Student: What is the target, and where is its site?

Tutor: It is a DUF4111 domain-containing protein from Streptomyces, possibly just one domain of it. The site is a largely helical surface in the first half of the chain.

Student: The target sequence is MPAEDVARAVVAGVPGLLGELAEDTRNVLLTLARAWVTLDTGAVVPKGAAAGWALGRLPGEHRPALAHAREVYLGEAEENWGRVGPGRVADCAAYLAGRVRELAPGSG

The starting binder, a nanobody numbered sequentially along its chain, is EVQLQASGGGLVQAGGSLRLSCAASRSLFVLKEMGWYRQAPGKQRELVASIGFFGDTNYPDSVKGRFAISRDNAENTVYLQMNSLKPEDTAVYYCNTLGGRRRDFWGQGTQVTVSS

This is the structural model for those sequences.
Amino acid sequence: MPAEDVARAVVAGVPGLLGELAEDTRNVLLTLARAWVTLDTGAVVPKGAAAGWALGRLPGEHRPALAHAREVYLGEAEENWGRVGPGRVADCAAYLAGRVRELAPGSG
Amino acid sequence: EVQLQASGGGLVQAGGSLRLSCAASRSLFVLKEMGWYRQAPGKQRELVASIGFFGDTNYPDSVKGRFAISRDNAENTVYLQMNSLKPEDTAVYYCNTLGGRRRDFWGQGTQVTVSS
């Protein structure tokens, strides 16, 4: 587990990160996935591996957005958020942020 | 406002060491991968160290084992410890965020000059 100060800083940063979603979609989704795996398991892994971990735990409706982010990051697809759709992007980001917030120290 | 302020450069003999620091505004630092870049005259700016928010680091082979990046999340500051400096490390050094949308603001940078 990361130190409580680091975990608290991560959760405090989520609203600002979500504010960048439209302009920086790939990075926002991958960063949320990294935050989730790190707070849940204590392991820090590369963005591609973090996305893979999160994809195995997402509801099916949220997988297309994160899968696209992962494929683009790995050089396996051209970035095209129009095909995913802004609603799916927003819903995926909200779900990931919720998982991250649930892992905050002192959440009550 | 937006701040990326690198400092700590100077003139040093080959084999010497320098420690650079970079203060960043919170919006450029929190949950961001941070990096040190350098640009020598007539060359493209290149990444020489990166560190993720959780402390994971990466280096190109040209500096691996000689440079060490670190961060202080409480102070929104990133550092570059440069050891065993060589004349080819002479450049202006900059800090910035990595990933996502890059900002065009690079600040002034800090000059490192390594004499033989």

How much is known about this pair?

Tutor: Every structure and outcome here comes from modelling, with no experiment behind it. The starting design has no reliable predicted pose. Each mutant is compared with the parent, the best design so far.

Student: What do Phe54→Leu in the binder's CDR2 and Gly99→His in its CDR3 do?

Tutor: The mutant ranks far better and becomes the parent. A defined pose appears, with Leu54 nestled against target Arg34, Thr38 and Val44, while His99 only grazes target Asn27 and Lys47. Leucine may suit that partly nonpolar patch, but this pair alone cannot apportion the credit.

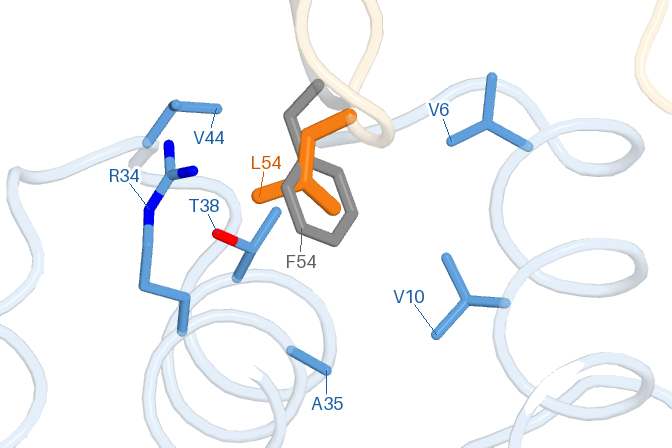
Phe54→Leu near target Arg34, Thr38 and Val44, with the old side chain gray, the new one orange and target residues blue. In every panel, a dashed line is a polar contact in that particular model; the text counts only contacts that most of the models share.

Student: And Leu54→Lys?

Tutor: That is predicted to be very damaging, so Leu54 stays. Its packing gives way to an uncertain pose, plausibly because lysine brings a positive charge beside target Arg34 and the nonpolar Val44.

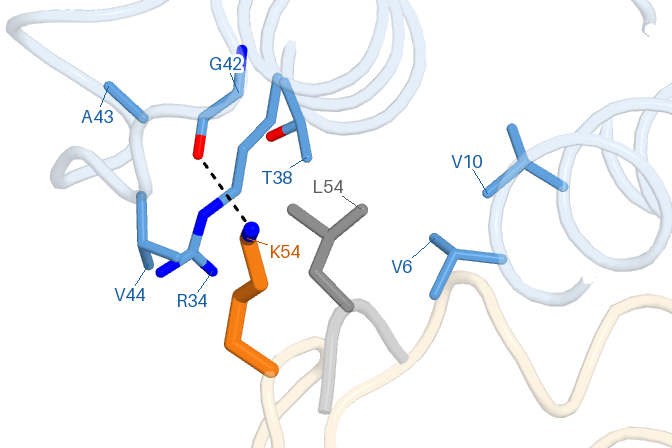
Leu54→Lys with target Arg34, Thr38 and Val44.

Student: What about Asp56→Glu, also in CDR2?

Tutor: It ranks better and is carried forward. Both acids form a salt bridge with target Arg34 and lie against target Val44, so the contacts don't explain the gain. Glutamate's extra methylene may allow a more comfortable geometry.

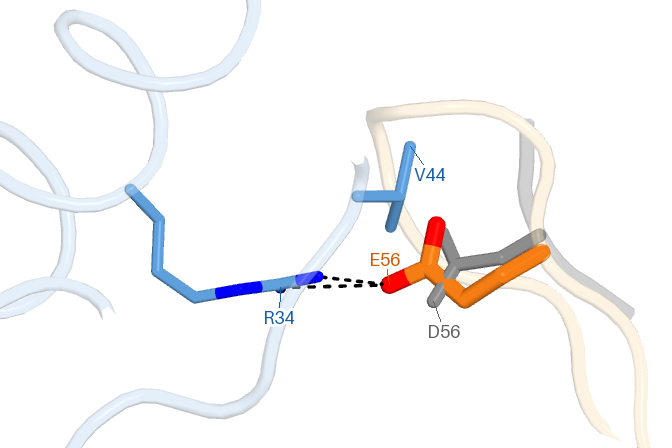
Asp56→Glu with target Arg34 and Val44.

Student: Suppose we combine Phe53→His in CDR2 with Arg101→Ala in CDR3?

Tutor: The pair ranks far worse and is dropped. In the parent, Phe53 rests on target Val10 and Thr31, and Arg101 forms a salt bridge with target Asp24. The mutant has no dependable pose; either the more polar ring or the missing charge could be responsible.

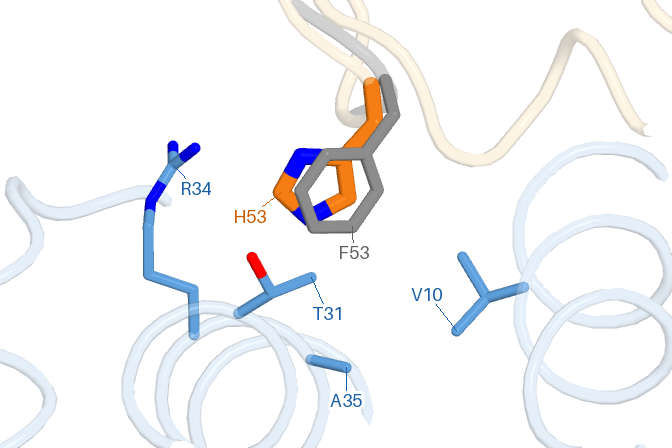
Phe53→His, overlaid on the parent's pose, with target Val10 and Thr31.

Student: How does His99→Val fare?

Tutor: It is predicted to be strongly damaging. In the current parent, His99 hydrogen-bonds to target Asp24 and Asn27 and leans on the latter. Valine's side chain cannot make such bonds and keeps no lasting contact.

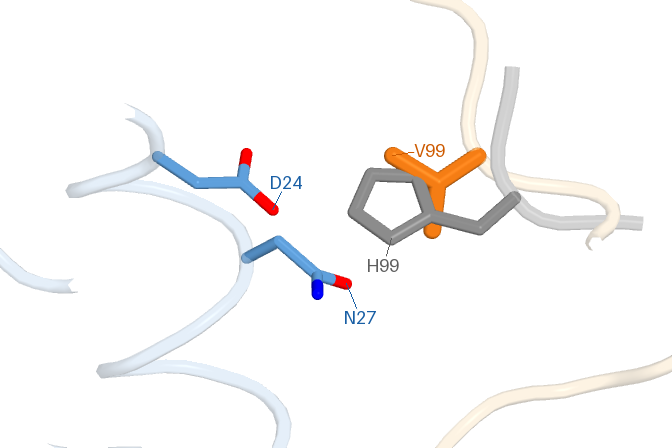
His99→Val with target Asp24 and Asn27.

Student: And His99→Lys?

Tutor: This ranks worse, though less severely, and His99 stays. Lysine can donate hydrogen bonds, yet makes no consistent contact with target Asp24 or Asn27. Histidine's ring probably presents its polar atoms in a way a flexible chain does not.

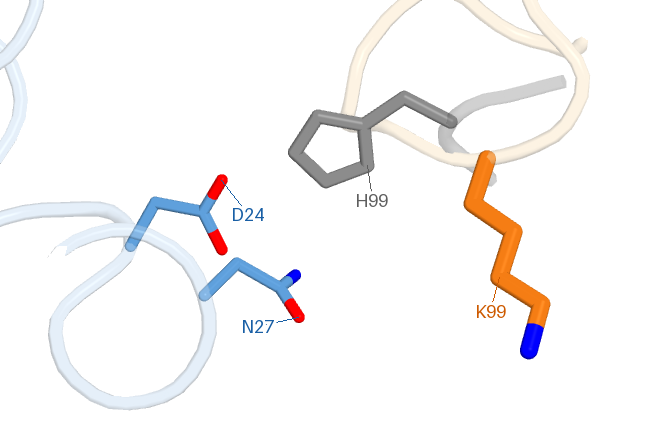
His99→Lys with target Asp24 and Asn27.

Student: What happens with Leu54→Glu plus Arg102→Lys in CDR3?

Tutor: The mutant ranks far below the parent and is set aside. Leu54's packing and Arg102's salt bridges to target Glu20 and Glu23 give way to an unreliable pose. Lysine keeps the charge, but its own effect cannot be separated here.

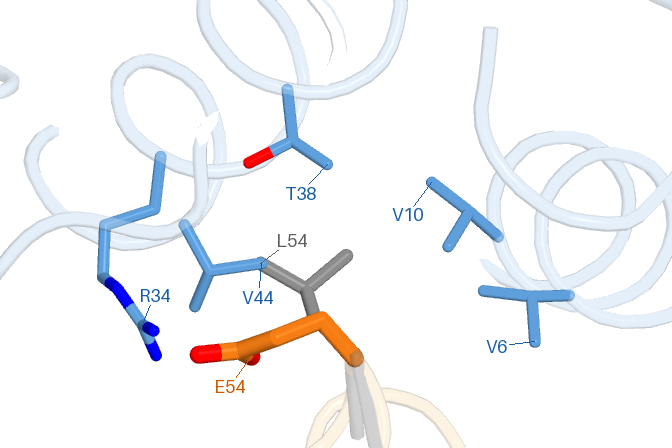
Leu54→Glu, overlaid on the parent's pose, with target Arg34, Thr38 and Val44.

Student: And Leu54→Phe with Leu98→Val in CDR3?

Tutor: Together they are predicted to be very damaging, and neither is kept. The pose becomes uncertain. Phenylalanine may be too bulky for Leu54's place by target Thr38 and Val44, although Leu98, which has no stable target contact, could matter by shaping its loop.

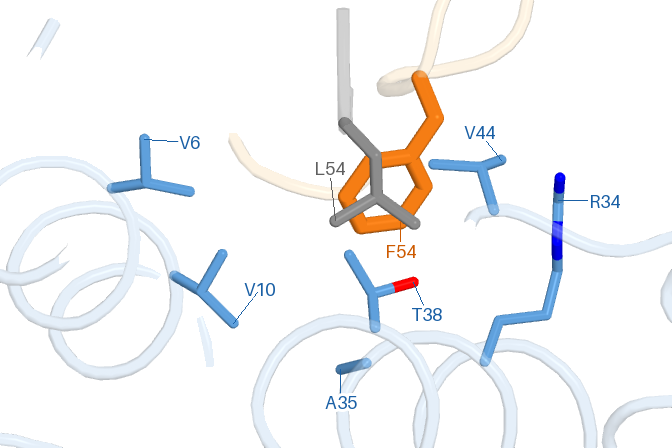
Leu54→Phe with target Arg34, Thr38 and Val44.

Student: What does Leu54→Glu do alone?

Tutor: It ranks far worse, again without a trustworthy pose, so this substitution is enough to account for its earlier pairing's result. Even with target Arg34 nearby, a negative charge does not replace leucine's packing. The patch appears to want a nonpolar side chain.

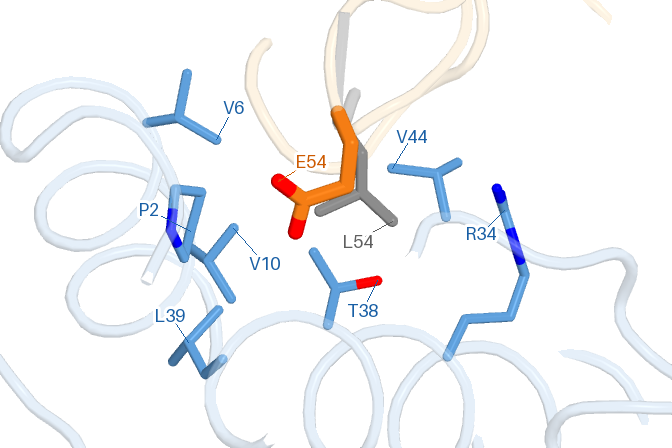
Leu54→Glu, overlaid on the parent's pose, with target Val10, Arg34, Thr38 and Val44.

Student: What if we make Glu56→Asp and His99→Gly?

Tutor: That ranks worse, and the parent stands. Asp56 keeps the salt bridge to target Arg34 and the contact with Val44, but Gly99 gives up the hydrogen bonds to target Asp24 and Asn27. This mutant differs from the start only by Leu54 and still has a pose, suggesting that leucine is what establishes it.

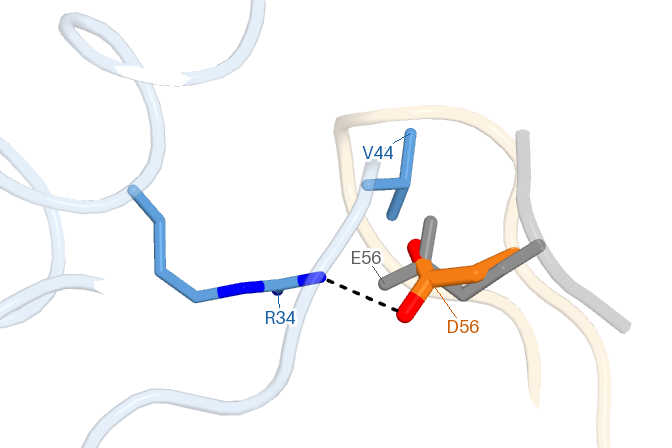
Glu56→Asp with target Arg34 and Val44.

Student: How about Leu31→Gln in CDR1?

Tutor: The prediction is heavily damaging, so Leu31 remains. It lies across target Val10, Gly13 and Leu17, whereas glutamine leaves the pose unresolved. A polar amide is probably a poor match for that greasy helix face.

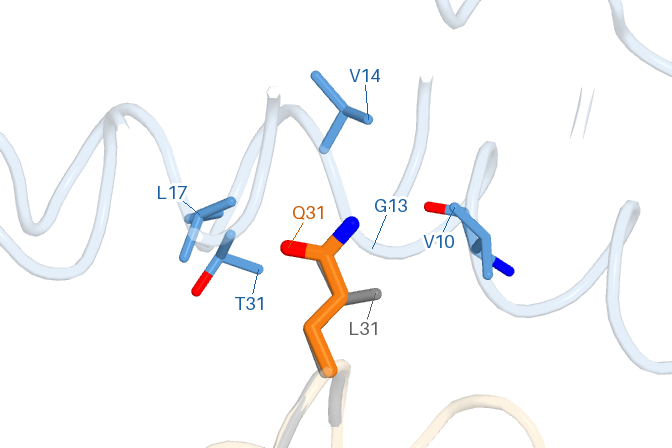
Leu31→Gln, overlaid on the parent's pose, with target Val10, Gly13 and Leu17.

Student: And its neighbor, Val30→Asn?

Tutor: This substitution is predicted to be advantageous and joins the parent. Valine simply touches target Gly13; asparagine keeps that contact and adds a hydrogen bond to its backbone. Glycine has no side chain to shield the main chain, which likely gives the amide access.

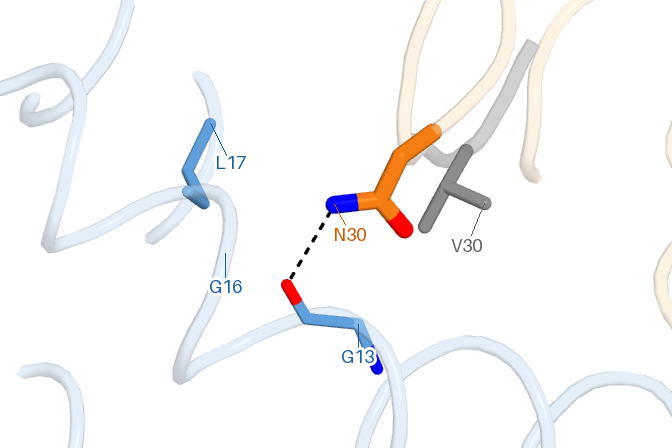
Val30→Asn with target Gly13, Gly16 and Leu17.

Student: What comes of Leu31→Phe with Phe53→Pro?

Tutor: They rank far worse and are discarded. With no credible pose, Leu31's contacts with target Val10, Gly13 and Leu17 and Phe53's with Val10 and Thr31 are no longer seen. The larger ring might crowd the helix, or proline might cover too little and distort CDR2.

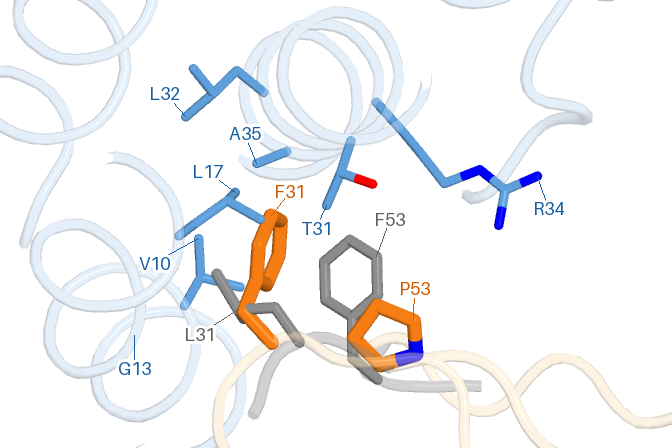
Leu31→Phe and Phe53→Pro with target Val10, Gly13, Leu17 and Thr31.

Student: And Asn30→Ile with His99→Gly?

Tutor: This mutant also falls far below the parent, which stays. Ile30 still touches target Gly13 but loses the backbone hydrogen bond, and Gly99 loses histidine's bond to target Asp24 and packing on Asn27. Arg101's salt bridge to target Asp24 and Arg102's packing on target Glu20 vanish too, hinting that the CDR3 contacts support one another.

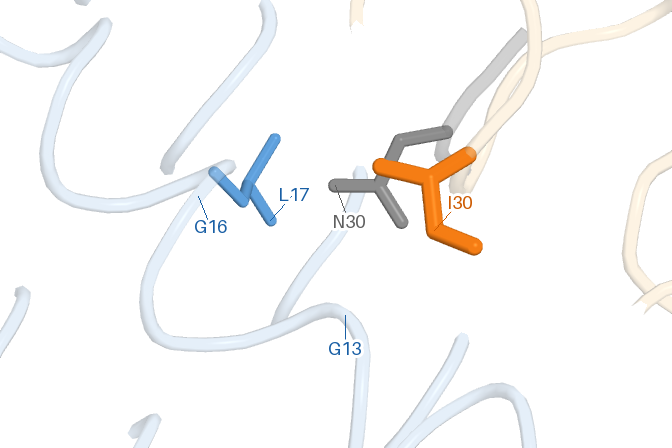
Asn30→Ile with target Gly13, Gly16 and Leu17.

Student: What about Arg101→Trp?

Tutor: It ranks worse, so Arg101 is retained. Arginine pairs with target Asp24 and hydrogen-bonds to the backbone of target Glu23, while tryptophan finds no stable contact. His99 gains packing on target Asp24, but Arg102 loses its hold on target Glu20. This acidic stretch seems to prefer charge to aromatic bulk.

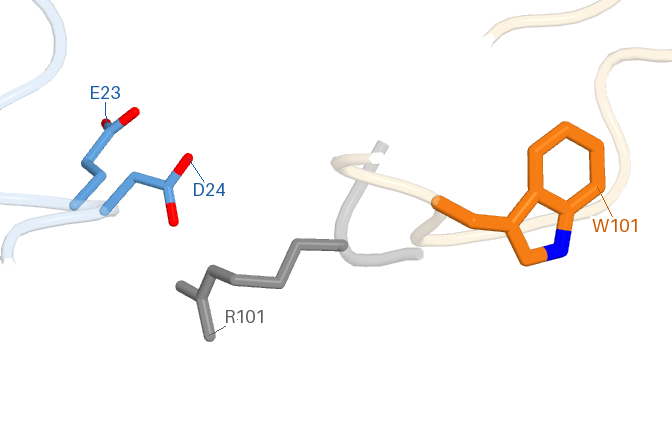
Arg101→Trp with target Glu23 and Asp24.

Student: How does Leu31→Gln fare now that the parent has Asn30?

Tutor: Once more it ranks far worse and is not kept. The pose is again uncertain, so the neighboring hydrogen bond apparently cannot compensate for leucine's packing on target Val10, Gly13 and Leu17.

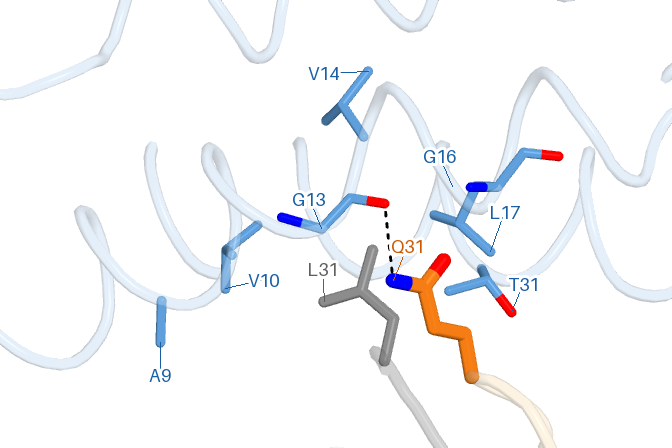
Leu31→Gln with target Val10, Gly13 and Leu17.

Student: And Glu56→Leu?

Tutor: It is predicted to be severely damaging, and Glu56 stays. Leucine might suit target Val44 but cannot form the salt bridge to target Arg34, and no firm pose emerges. Since both acids support a pose, the charge looks like the essential feature.

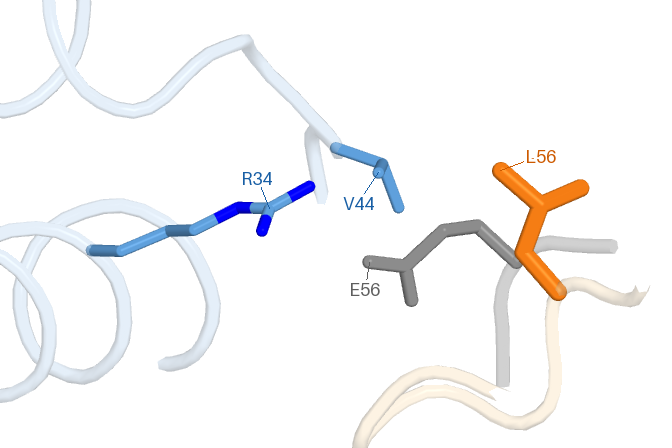
Glu56→Leu with target Arg34 and Val44.

Student: What do Lys32→His in CDR1 and Leu54→Ile do?

Tutor: The combination ranks far worse and is left behind. Lys32's salt bridge to target Glu20 is replaced by histidine packing on target Leu17, Asn27 and Val28. Ile54 keeps target Thr38 and Val44 but trades Arg34 for Val10 and Ala35. The pose shifts: Phe53 gains target Gly13 and Leu17, while Asn30 loses its backbone bond and Leu31 leaves target Val10 and Gly13. The new contacts seem not to repay the lost ones, though neither substitution can be singled out.

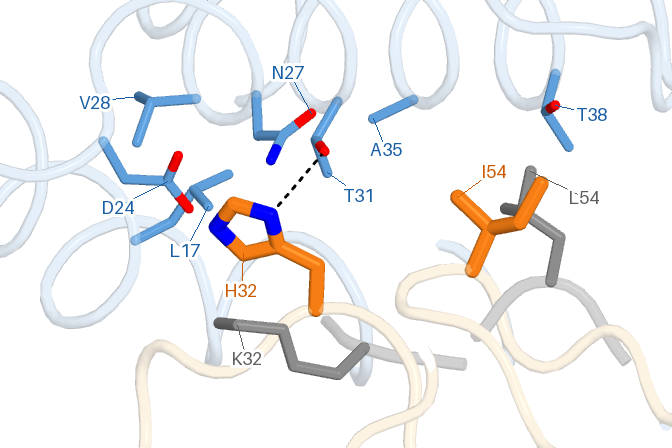
Lys32→His and Leu54→Ile with target Leu17, Asn27, Val28, Ala35 and Thr38.

Student: Which design is best overall?

Tutor: The one carrying Val30→Asn, Phe54→Leu, Asp56→Glu and Gly99→His. It ranks far better than the start and has a confidently predicted interface.

Its sequence is EVQLQASGGGLVQAGGSLRLSCAASRSLFNLKEMGWYRQAPGKQRELVASIGFLGETNYPDSVKGRFAISRDNAENTVYLQMNSLKPEDTAVYYCNTLHGRRRDFWGQGTQVTVSS

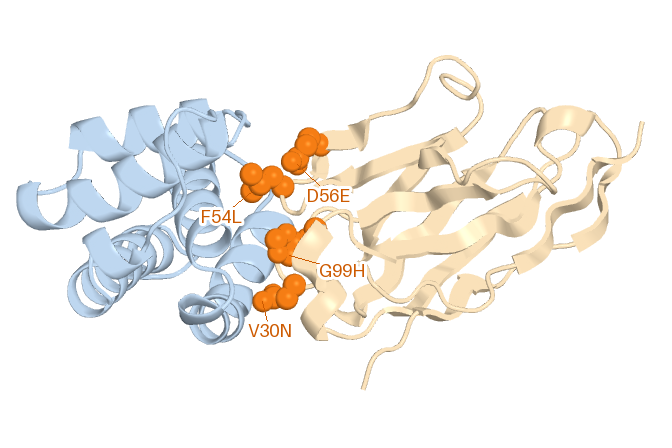
The final complex, with the target pale blue, the binder pale orange and side chains that differ from the start as orange spheres.

Student: So what does this target want from a binder?

Tutor: The predictions favor a nonpolar core of Leu31 on target Val10, Gly13 and Leu17, Phe53 on target Val10 and Thr31, and Leu54 on target Arg34, Thr38 and Val44. Around it, they favor an acid at binder position 56, preferably glutamate, for target Arg34; Asn30 for the backbone of target Gly13; and His99 for target Asp24 and Asn27. The binder's Lys32, Arg101 and Arg102 meet the acidic patch of target Glu20, Glu23 and Asp24, and its framework Asn73 touches target Ala9. The evidence for Lys32, Phe53 and Arg102 is less direct, as they change only in pairs.

The predictions argue against a polar amide at binder position 31, either charge at 54, losing the charge at 56 or 101, and replacing histidine at 99 with valine, lysine or glycine.